The target is a RUN domain-containing protein from Phytophthora, or possibly one domain of it: MAPDLEAGTFRGLAALARNWNAFTLFFQDVQIRLGRLDEIAENSLVATTTTSITITRNSLCYIFPHLMRHGLDRGEGGNQWSHIASSLLNRRIVMSGSVHFNWDSANKRVVGLFTQADMVSPLLHLLGSLEDISRIFTNALIDPECNLIDMKYLDKYKVW

The starting design is a 63-residue minibinder: RELYDEEAILTSIEPIEDDDTITLRFVFHPIDDDDDDDDDDLVIDLEFNKSTGKPKIRVYRRQ

The two are predicted to dock like this:
């Protein structure tokens, strides 16, 4: 077994666990509900999920800091960002998604977990404005499919 | 094929490494189970055997 493949596999799995633990630090009452689990091929599973989270001040401070800094600045621009942050605070959103559990031994690649949880649909329902959605995710530390972007930033909080 | 179709909630993700394997373990607890222990928990293990280079995904219920 090639040493770099083994090291990459371990690093990939540990990073996934670390990402999940960090996620639960920044959102409250995080629940991933498994609805169904299917095997689609050897060493390939798909879980259908419903993920619920509550957006808190920690979420806004650490994941969406661009919204809180504008909200704290009470100048003319601060009113709009304060409106978006205020509309998100303490709101619970429910995201439909999936988790793919895969190994790709044939290509000697690190097999991983791909999580897709649609943040856009519940936020659009909540806010009614794609412009607000775009502002939420611009410079956010999470993408619209609910994946944390910067694992290095999270390491200094000793998550895990 | 369908392996599991009851509702369950993810309770832990555990990285496990010993001399021979690297495992990422996902544990789900059934929603309608008012049992206080981990009986009937669904477990998904992503295993990698360091010696053989063979990956394996295991799905089972705890007893």
């Amino acid at each position: 077994m090639a040493p770099d493949l083994e090291a990459g596999t371990f690093r990939g799995l540990a990073a996934l666990a670390r990402n999940w633990n960090a996620f639960t630090l920044f959102f409250q009452d995080v629940q991933i509900r498994l609805g169904r689990l299917d095997e689609i091929a050897e060493n390939s599973l798909v879980a259908t999920t419903t993920t619920s989270i509550t957006i808190t001040r920690n979420s806004l401070c650490y994941i969406f800091p661009h919204l809180m800094r504008h909200g704290l600045d009470r100048g003319e621009g601060g009113n709009q960002w304060s409106h978006i942050a205020s509309s998100l605070l303490n709101r619970r959103i429910v995201m439909s998604g999936s988790v793919h559990f895969n190994w790709d031994s044939a290509n000697k690649r690190v097999v991983g977990l791909f999580t897709q949880a649609d943040m856009v649909s519940p936020l659009l329902h909540l806010l009614g404005s794609l412009e607000d959605i775009s502002r939420i995710f611009t410079n956010a530390l999470i993408d619209p499919e609910c994946n944390l972007i910067d694992m290095k930033y999270l390491d200094k909080y000793k998550v895990w | 094929r369908e392996l599991y179709d009851e509702e369950a909630i993810l309770t832990s993700i555990e990285p496990i490494e010993d001399d021979d394997t690297i495992t990422l373990r996902f544990v789900f607890h059934p929603i309608d189970d008012d049992d206080d222990d981990d009986d009937d928990d669904l477990v998904i293990d992503l295993e990698f055997n360091k010696s053989t280079g063979k990956p394996k995904i295991r799905v089972y219920r705890r007893q």

The binder's first two strands pair, backbone to backbone, with the target strand spanning Gln31 to Glu39. Its nonpolar side chains cover a surface that includes the target's helical Leu13, Ala17 and Trp20 and its strand residues Leu34, Leu37, Leu45, Phe101 and Trp103.

All structures and binding effects here are computed predictions, not measurements. Each variant is made from, and compared with, the parent sequence, meaning the best design so far.

## Variant 1: E7Q/I57R

Binder Glu7 forms a salt bridge with target Arg33, while Ile57 lies against target Asn43, Leu45, Phe101 and Trp103. What is the predicted effect of E7Q/I57R on binding?

Strongly negative, with no reliable bound structure. Losing a charge pair and putting arginine in a hydrophobic patch could both contribute.

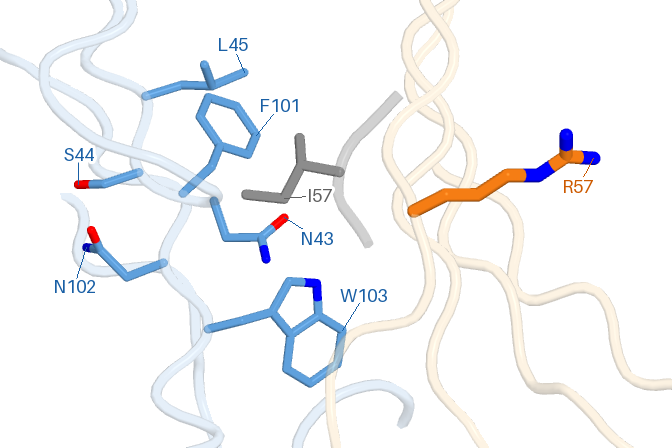
I57R overlaid on the parent's pose near target Leu45, Phe101 and Trp103, with the old side chain gray, the new one orange and target residues blue. Dashes in these pictures mark polar contacts in a single prediction; the text goes by what most predictions agree on, which may be fewer bonds.

## Variant 2: R1D/L3F

Binder Arg1 makes a salt bridge to target Glu39, and Leu3 touches target Leu37 and Glu39. Is it true that R1D/L3F leaves binding unaffected?

No, predicted binding drops sharply, and the binder's placement becomes uncertain. Aspartate may repel Glu39, and phenylalanine may be too bulky beside Leu37.

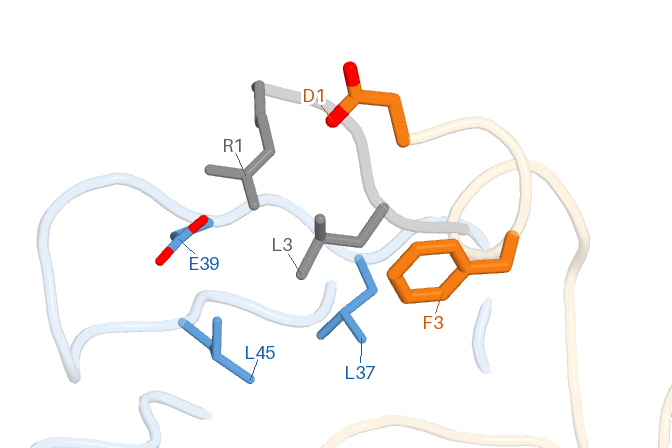
R1D/L3F overlaid on the parent's pose, with target Leu37, Glu39 and Leu45.

## Variant 3: E7M/I13A

E7M/I13A replaces binder Glu7, the partner of target Arg33, and Ile13, which rests on target Ala17 and Trp20. Gain, loss or wash?

A large predicted loss, without a dependable pose. Methionine cannot form the salt bridge and alanine offers Trp20 little surface, so either could be responsible.

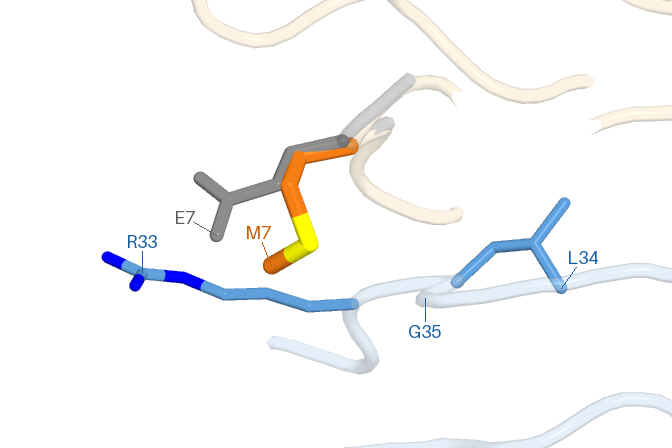
E7M beside target Arg33, Leu34 and Gly35.

## Variant 4: I13L

I13L swaps the binder isoleucine touching target Ala17 and Trp20 for its isomer. If only improvements are worth keeping, does it qualify?

It does not; predicted binding falls, and no clear pose emerges. Since size and hydrophobicity hardly change, isoleucine's branching probably matters, for packing or for holding the strand's shape.

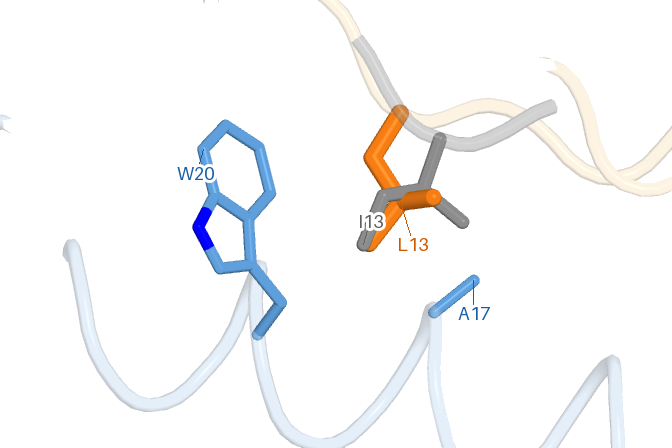
I13L with target Ala17 and Trp20.

## Variant 5: L3I/K56M

Binder Leu3 pairs with target Leu37 and touches Glu39, while the backbone of Lys56 hydrogen-bonds to target Trp103. Does L3I/K56M make a better binder?

No, it is predicted to be a worse one, of uncertain placement. Isoleucine may fit poorly against Leu37, though a cost from losing the lysine cannot be excluded.

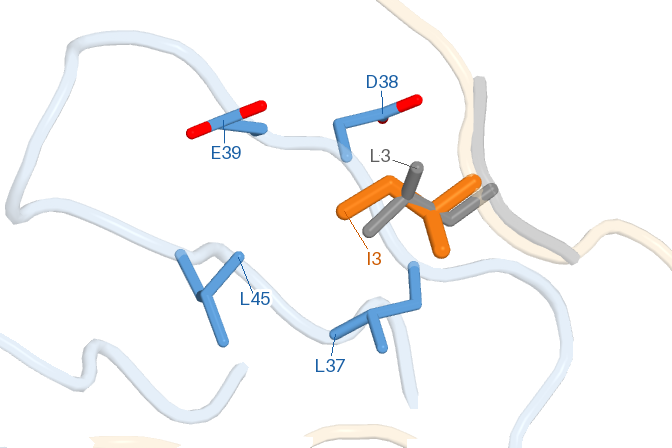
L3I among target Leu37, Asp38, Glu39 and Leu45.

## Variant 6: E2P/I9R

Binder Glu2 only grazes target Leu37 and Asp38, and Ile9 leans on target Gln31. How does E2P/I9R affect binding?

Very negatively in the prediction, which yields no trustworthy complex. Proline may distort the first strand, and arginine may be repelled by target Arg33.

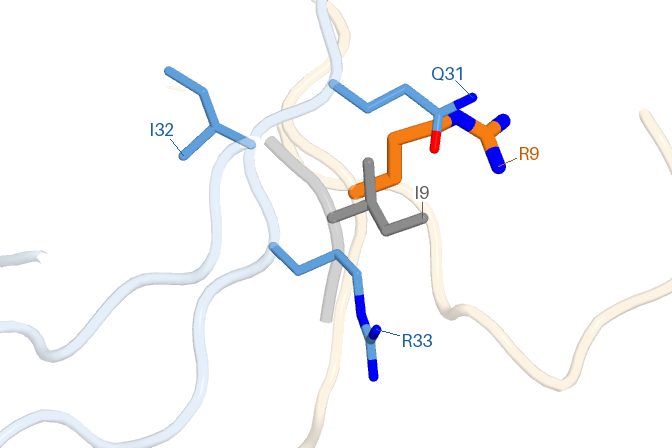
I9R near target Gln31, Ile32 and Arg33.

## Variant 7: L46F/I57M

Binder Leu46 and Ile57 both contact target Phe101 and Trp103. Would L46F/I57M leave binding unchanged?

No, computed binding declines and the pose is unresolved. Both side chains stay hydrophobic, which suggests that shape also matters in this patch.

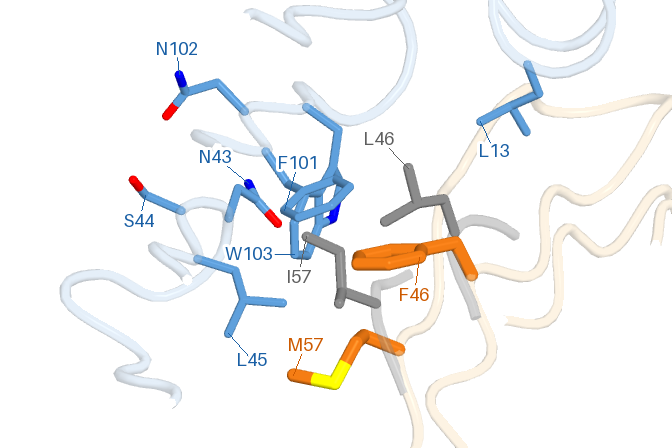
L46F/I57M with target Leu13, Leu45, Phe101 and Trp103.

## Variant 8: I44W/K56M

Binder Ile44 sits against target Leu37 and Phe101, and Lys56 bonds through its backbone to target Trp103. Is I44W/K56M a gain, a loss or a wash?

A predicted loss, with no settled binding mode. Tryptophan may overcrowd the interface, but both variants carrying K56M fare worse, so that replacement is also suspect.

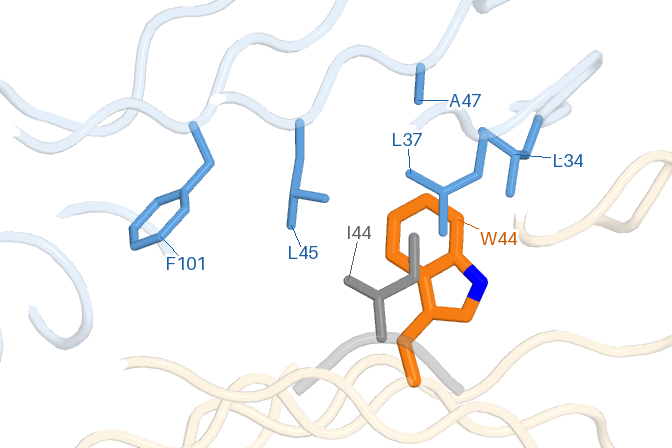
I44W among target Leu34, Leu37, Leu45 and Phe101.

## Variant 9: A8W/P15L

Binder Ala8 pairs with the backbone of target Leu34, and Pro15 touches target Ala17. Does A8W/P15L qualify as an improvement?

It does not; modelled binding is far weaker, and the binder cannot be placed reliably. Tryptophan may obstruct strand pairing, and removing proline may alter the local backbone.

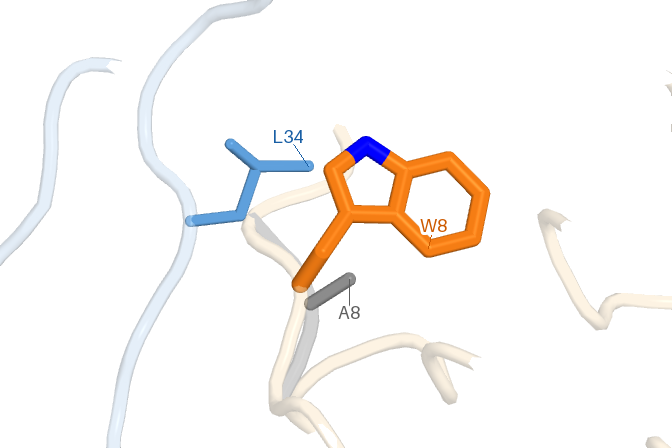
A8W overlaid on the parent's pose beside target Leu34.

## Variant 10: E2T

Binder Glu2 makes only glancing contact with target Leu37 and Asp38. Does E2T make this a better binder?

Yes, predicted binding improves, and E2T enters the parent sequence. Thr2 lies against target Arg36 and hydrogen-bonds to Asp38, while binder Ile9 gains contact with target Arg33. The likely benefit is that a strand-friendly hydrogen-bond donor replaces a negative charge next to an aspartate.

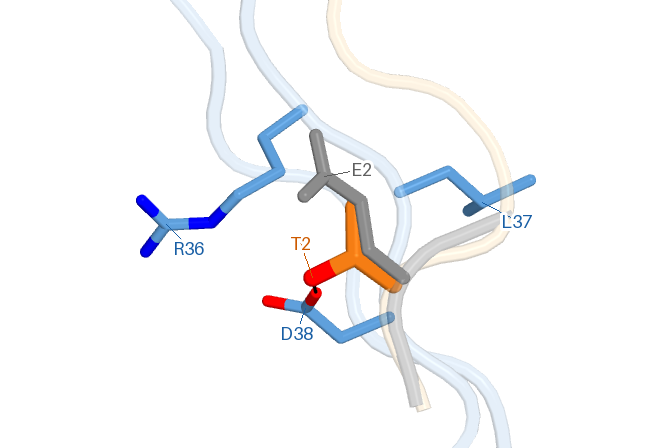
E2T with target Arg36, Leu37 and Asp38.

## Variant 11: A8I

Binder Ala8 engages target Leu34 through backbone hydrogen bonding. What effect does A8I have on binding?

A strongly negative one is predicted, with no credible pose. Like the variant containing A8W, this suggests that there is little room for a large side chain here.

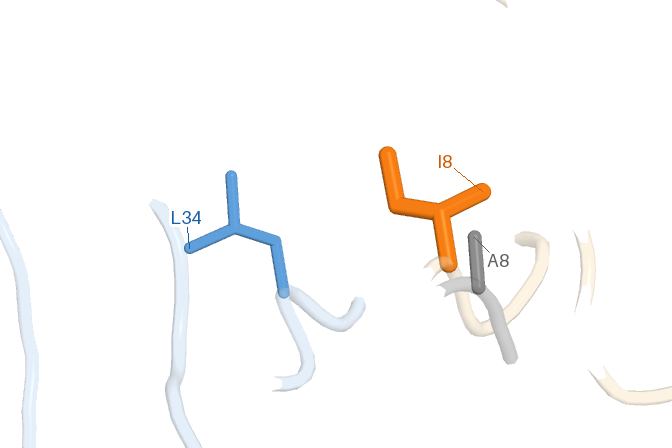
A8I beside target Leu34.

## Variant 12: R1Y/I31L

Binder Arg1 pairs with the backbone of target Glu39, and the loop residue Ile31 meets target Arg33. Is binding indifferent to R1Y/I31L?

No, it is expected to fall steeply, and the complex is poorly defined. Both variants that remove Arg1 do badly, consistent with a useful positive charge near Glu39, but neither changes it alone.

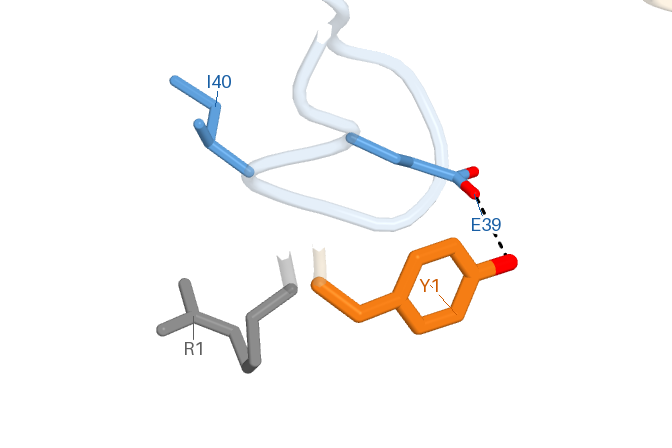
R1Y near target Glu39 and Ile40.

## Variant 13: I22R/D37S

Binder Ile22 contacts target Phe10 and Leu13, while binder Asp37, in a loop, has no lasting target contact. Is I22R/D37S a gain, a loss or a wash?

A predicted gain, and both replacements carry forward. Arg22 keeps the old contacts, hydrogen-bonds to the Phe10 backbone and lies against target Trp160. Binder Pro15 and Leu24 also reach Trp160, and Pro15 meets target Val159. Arginine's long chain and polar tip plausibly suit this spot, but Ser37, though still free of the target, could help indirectly.

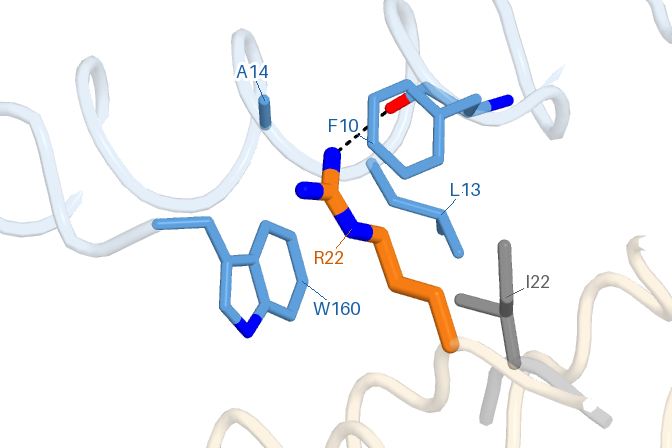
I22R with target Phe10, Leu13, Ala14 and Trp160.

## Variant 14: I31V

I31V shortens the binder loop residue that rests on target Arg33. Does it earn a place as an improvement?

It does not; predicted binding is about level, so the parent sequence stays. Val31 scarcely reaches Arg33, while binder Thr2 picks up packing against target Arg36. The loop contact appears to contribute little.

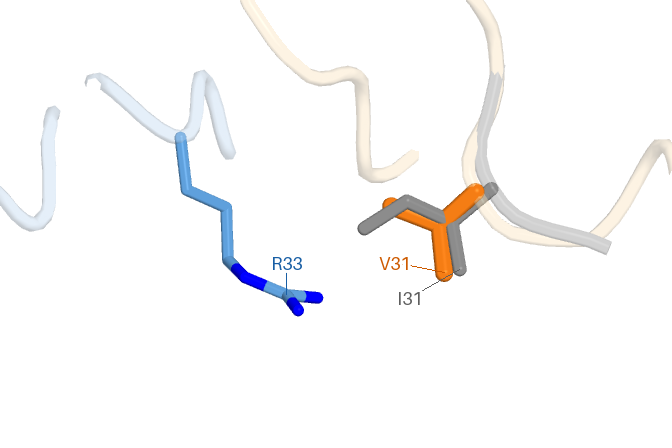
I31V beside target Arg33.

## Variant 15: E6G/F48E

Binder Glu6 brushes target Leu34 and Gly35, and Phe48 sits on target Thr9 and Phe10. Does E6G/F48E give a better binder?

Yes, by prediction, and both replacements join the parent sequence. Gly6 forms a backbone hydrogen bond with Gly35, while Glu48 touches target Leu13 and bonds to the backbone of target Val110. Target Arg36 gains a salt bridge from binder Asp5 and packing from Thr2, and the binder's Ile16 backbone bonds to target Trp160. In exchange, binder Arg22, Leu24 and Ile44 lose packing against target Phe10, Trp160 and Phe101, respectively.

Glycine's flexibility may extend the strand pairing, and glutamate may supply a polar anchor, but their contributions cannot be separated.

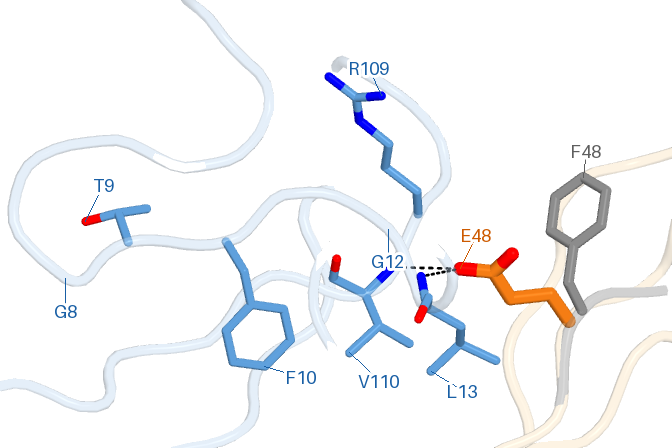
F48E among target Thr9, Phe10, Leu13, Arg109 and Val110.

## Variant 16: I16V

Binder Ile16 hydrogen-bonds through its backbone to target Trp160. What is the predicted effect of I16V?

Neutral, and the parent sequence keeps Ile16. Valine makes the same bond, which presumably depends little on the missing methyl group.

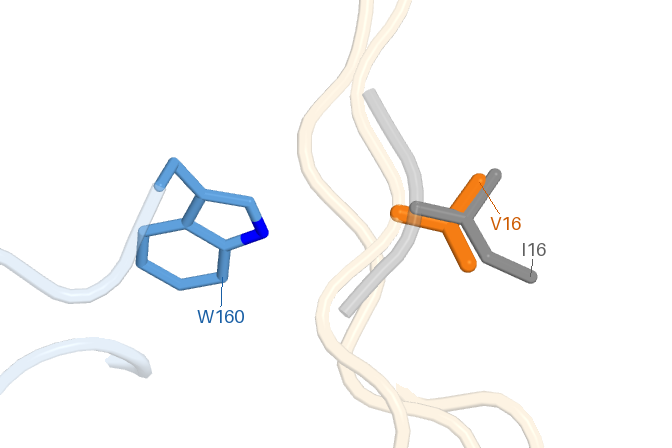
I16V with target Trp160.

## Variant 17: Y4L

Binder Tyr4 covers target Leu34 and pairs with the backbone of target Leu37. Is it true that Y4L makes no difference?

No, predicted binding drops. Leu4 retains both interactions, although binder Thr2 no longer packs against target Arg36. The aromatic ring may help seat the strand, but the contacts explain the loss only partly.

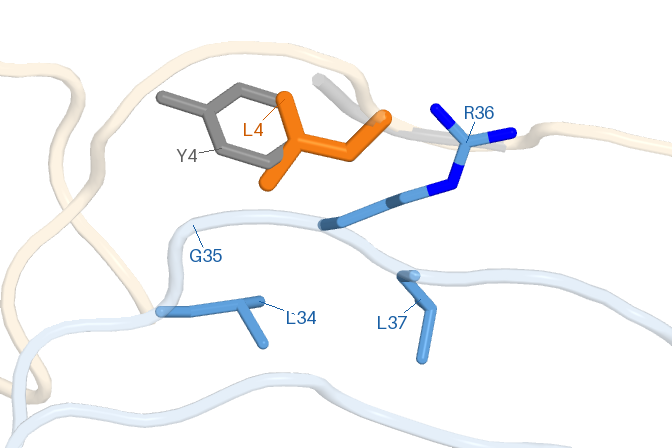
Y4L beside target Leu34, Gly35, Arg36 and Leu37.

## Variant 18: Y4L/I9M

Y4L/I9M replaces binder Tyr4, which engages target Leu34 and Leu37, and Ile9, which touches target Gln31 and Arg33. Gain, loss or wash?

A computed loss. Leu4 keeps Leu34 but loses the backbone bond to Leu37, Met9 keeps only Arg33, and binder Thr2 again loses packing against target Arg36. Binder Glu7, Lys54 and Ile57 gain packing against target Arg33, Trp103 and Phe101, respectively, apparently without compensating. Y4L, unfavorable alone, may account for the decline.

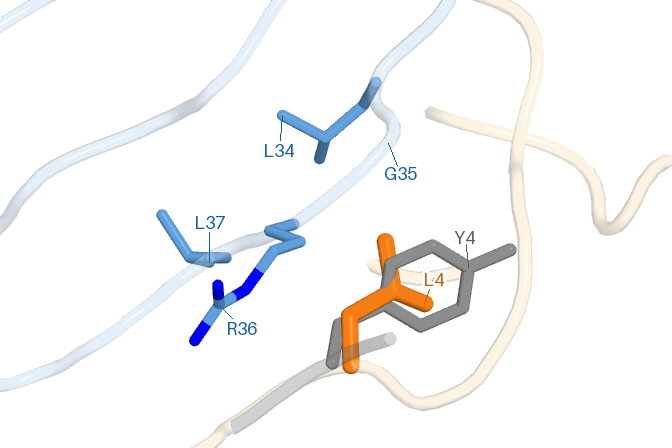
Y4L in the double variant, with target Leu34 through Leu37.

## Variant 19: K54E

Binder Lys54 is only just in contact with target Trp103. Does K54E qualify as an improvement?

It does not; predicted binding is essentially flat, and Lys54 stays. Glu54 merely skims target Lys108, and binder Glu48 loses its packing against target Leu13. Neither charge seems close enough to the target to matter much.

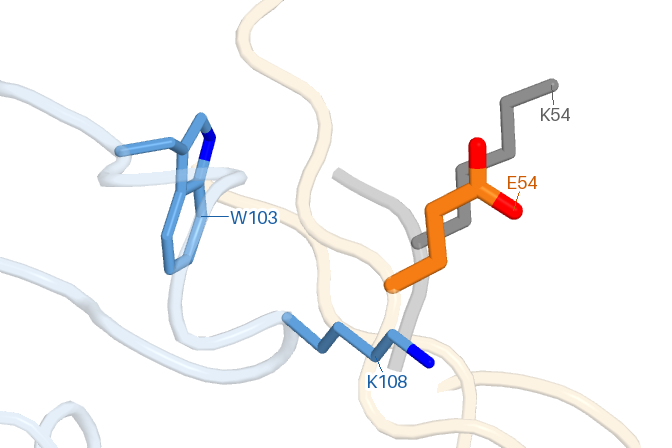
K54E near target Trp103 and Lys108.

## The resulting design

The best design carries E2T/E6G/I22R/D37S/F48E and is predicted, with a confidently modelled interface, to bind far better than the start: RTLYDGEAILTSIEPIEDDDTRTLRFVFHPIDDDDDSDDDDLVIDLEENKSTGKPKIRVYRRQ

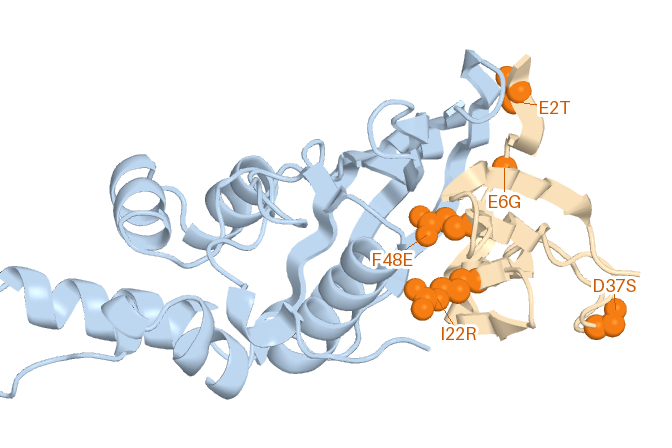
The final complex, with the target pale blue, the binder pale orange and side chains that differ from the start as orange spheres.

## What this target wants

The predictions favor a binder whose backbone pairs with target Ile32, Leu34, Gly35, Leu37 and Glu39. Along that binder edge, single replacements support threonine over glutamate at position 2, aromatic Tyr4, small Ala8 and beta-branched Ile13 against target Trp20. Binder Arg1, Asp5 and Glu7 complement the charges of target Glu39, Arg36 and Arg33.

Beside this edge, binder Leu10, Leu24, Phe26, Phe28, Ile44, Leu46, Ile57 and Val59 cover the target's nonpolar surface. Flexible Gly6, long Arg22 against target Trp160 and polar Glu48 at the backbone of target Val110 also belong to favored designs, though each is tested only alongside another replacement. The changes tried at binder positions 16, 31 and 54 matter little.

The predictions argue against bulk at position 8 and against leucine at 4 or 13. More tentatively, since the evidence comes from paired replacements, they disfavor removing the charges at 1 and 7, proline at 2, arginine at 9 or 57, and reshaping the aliphatic side chains at 3, 44, 46 and 57.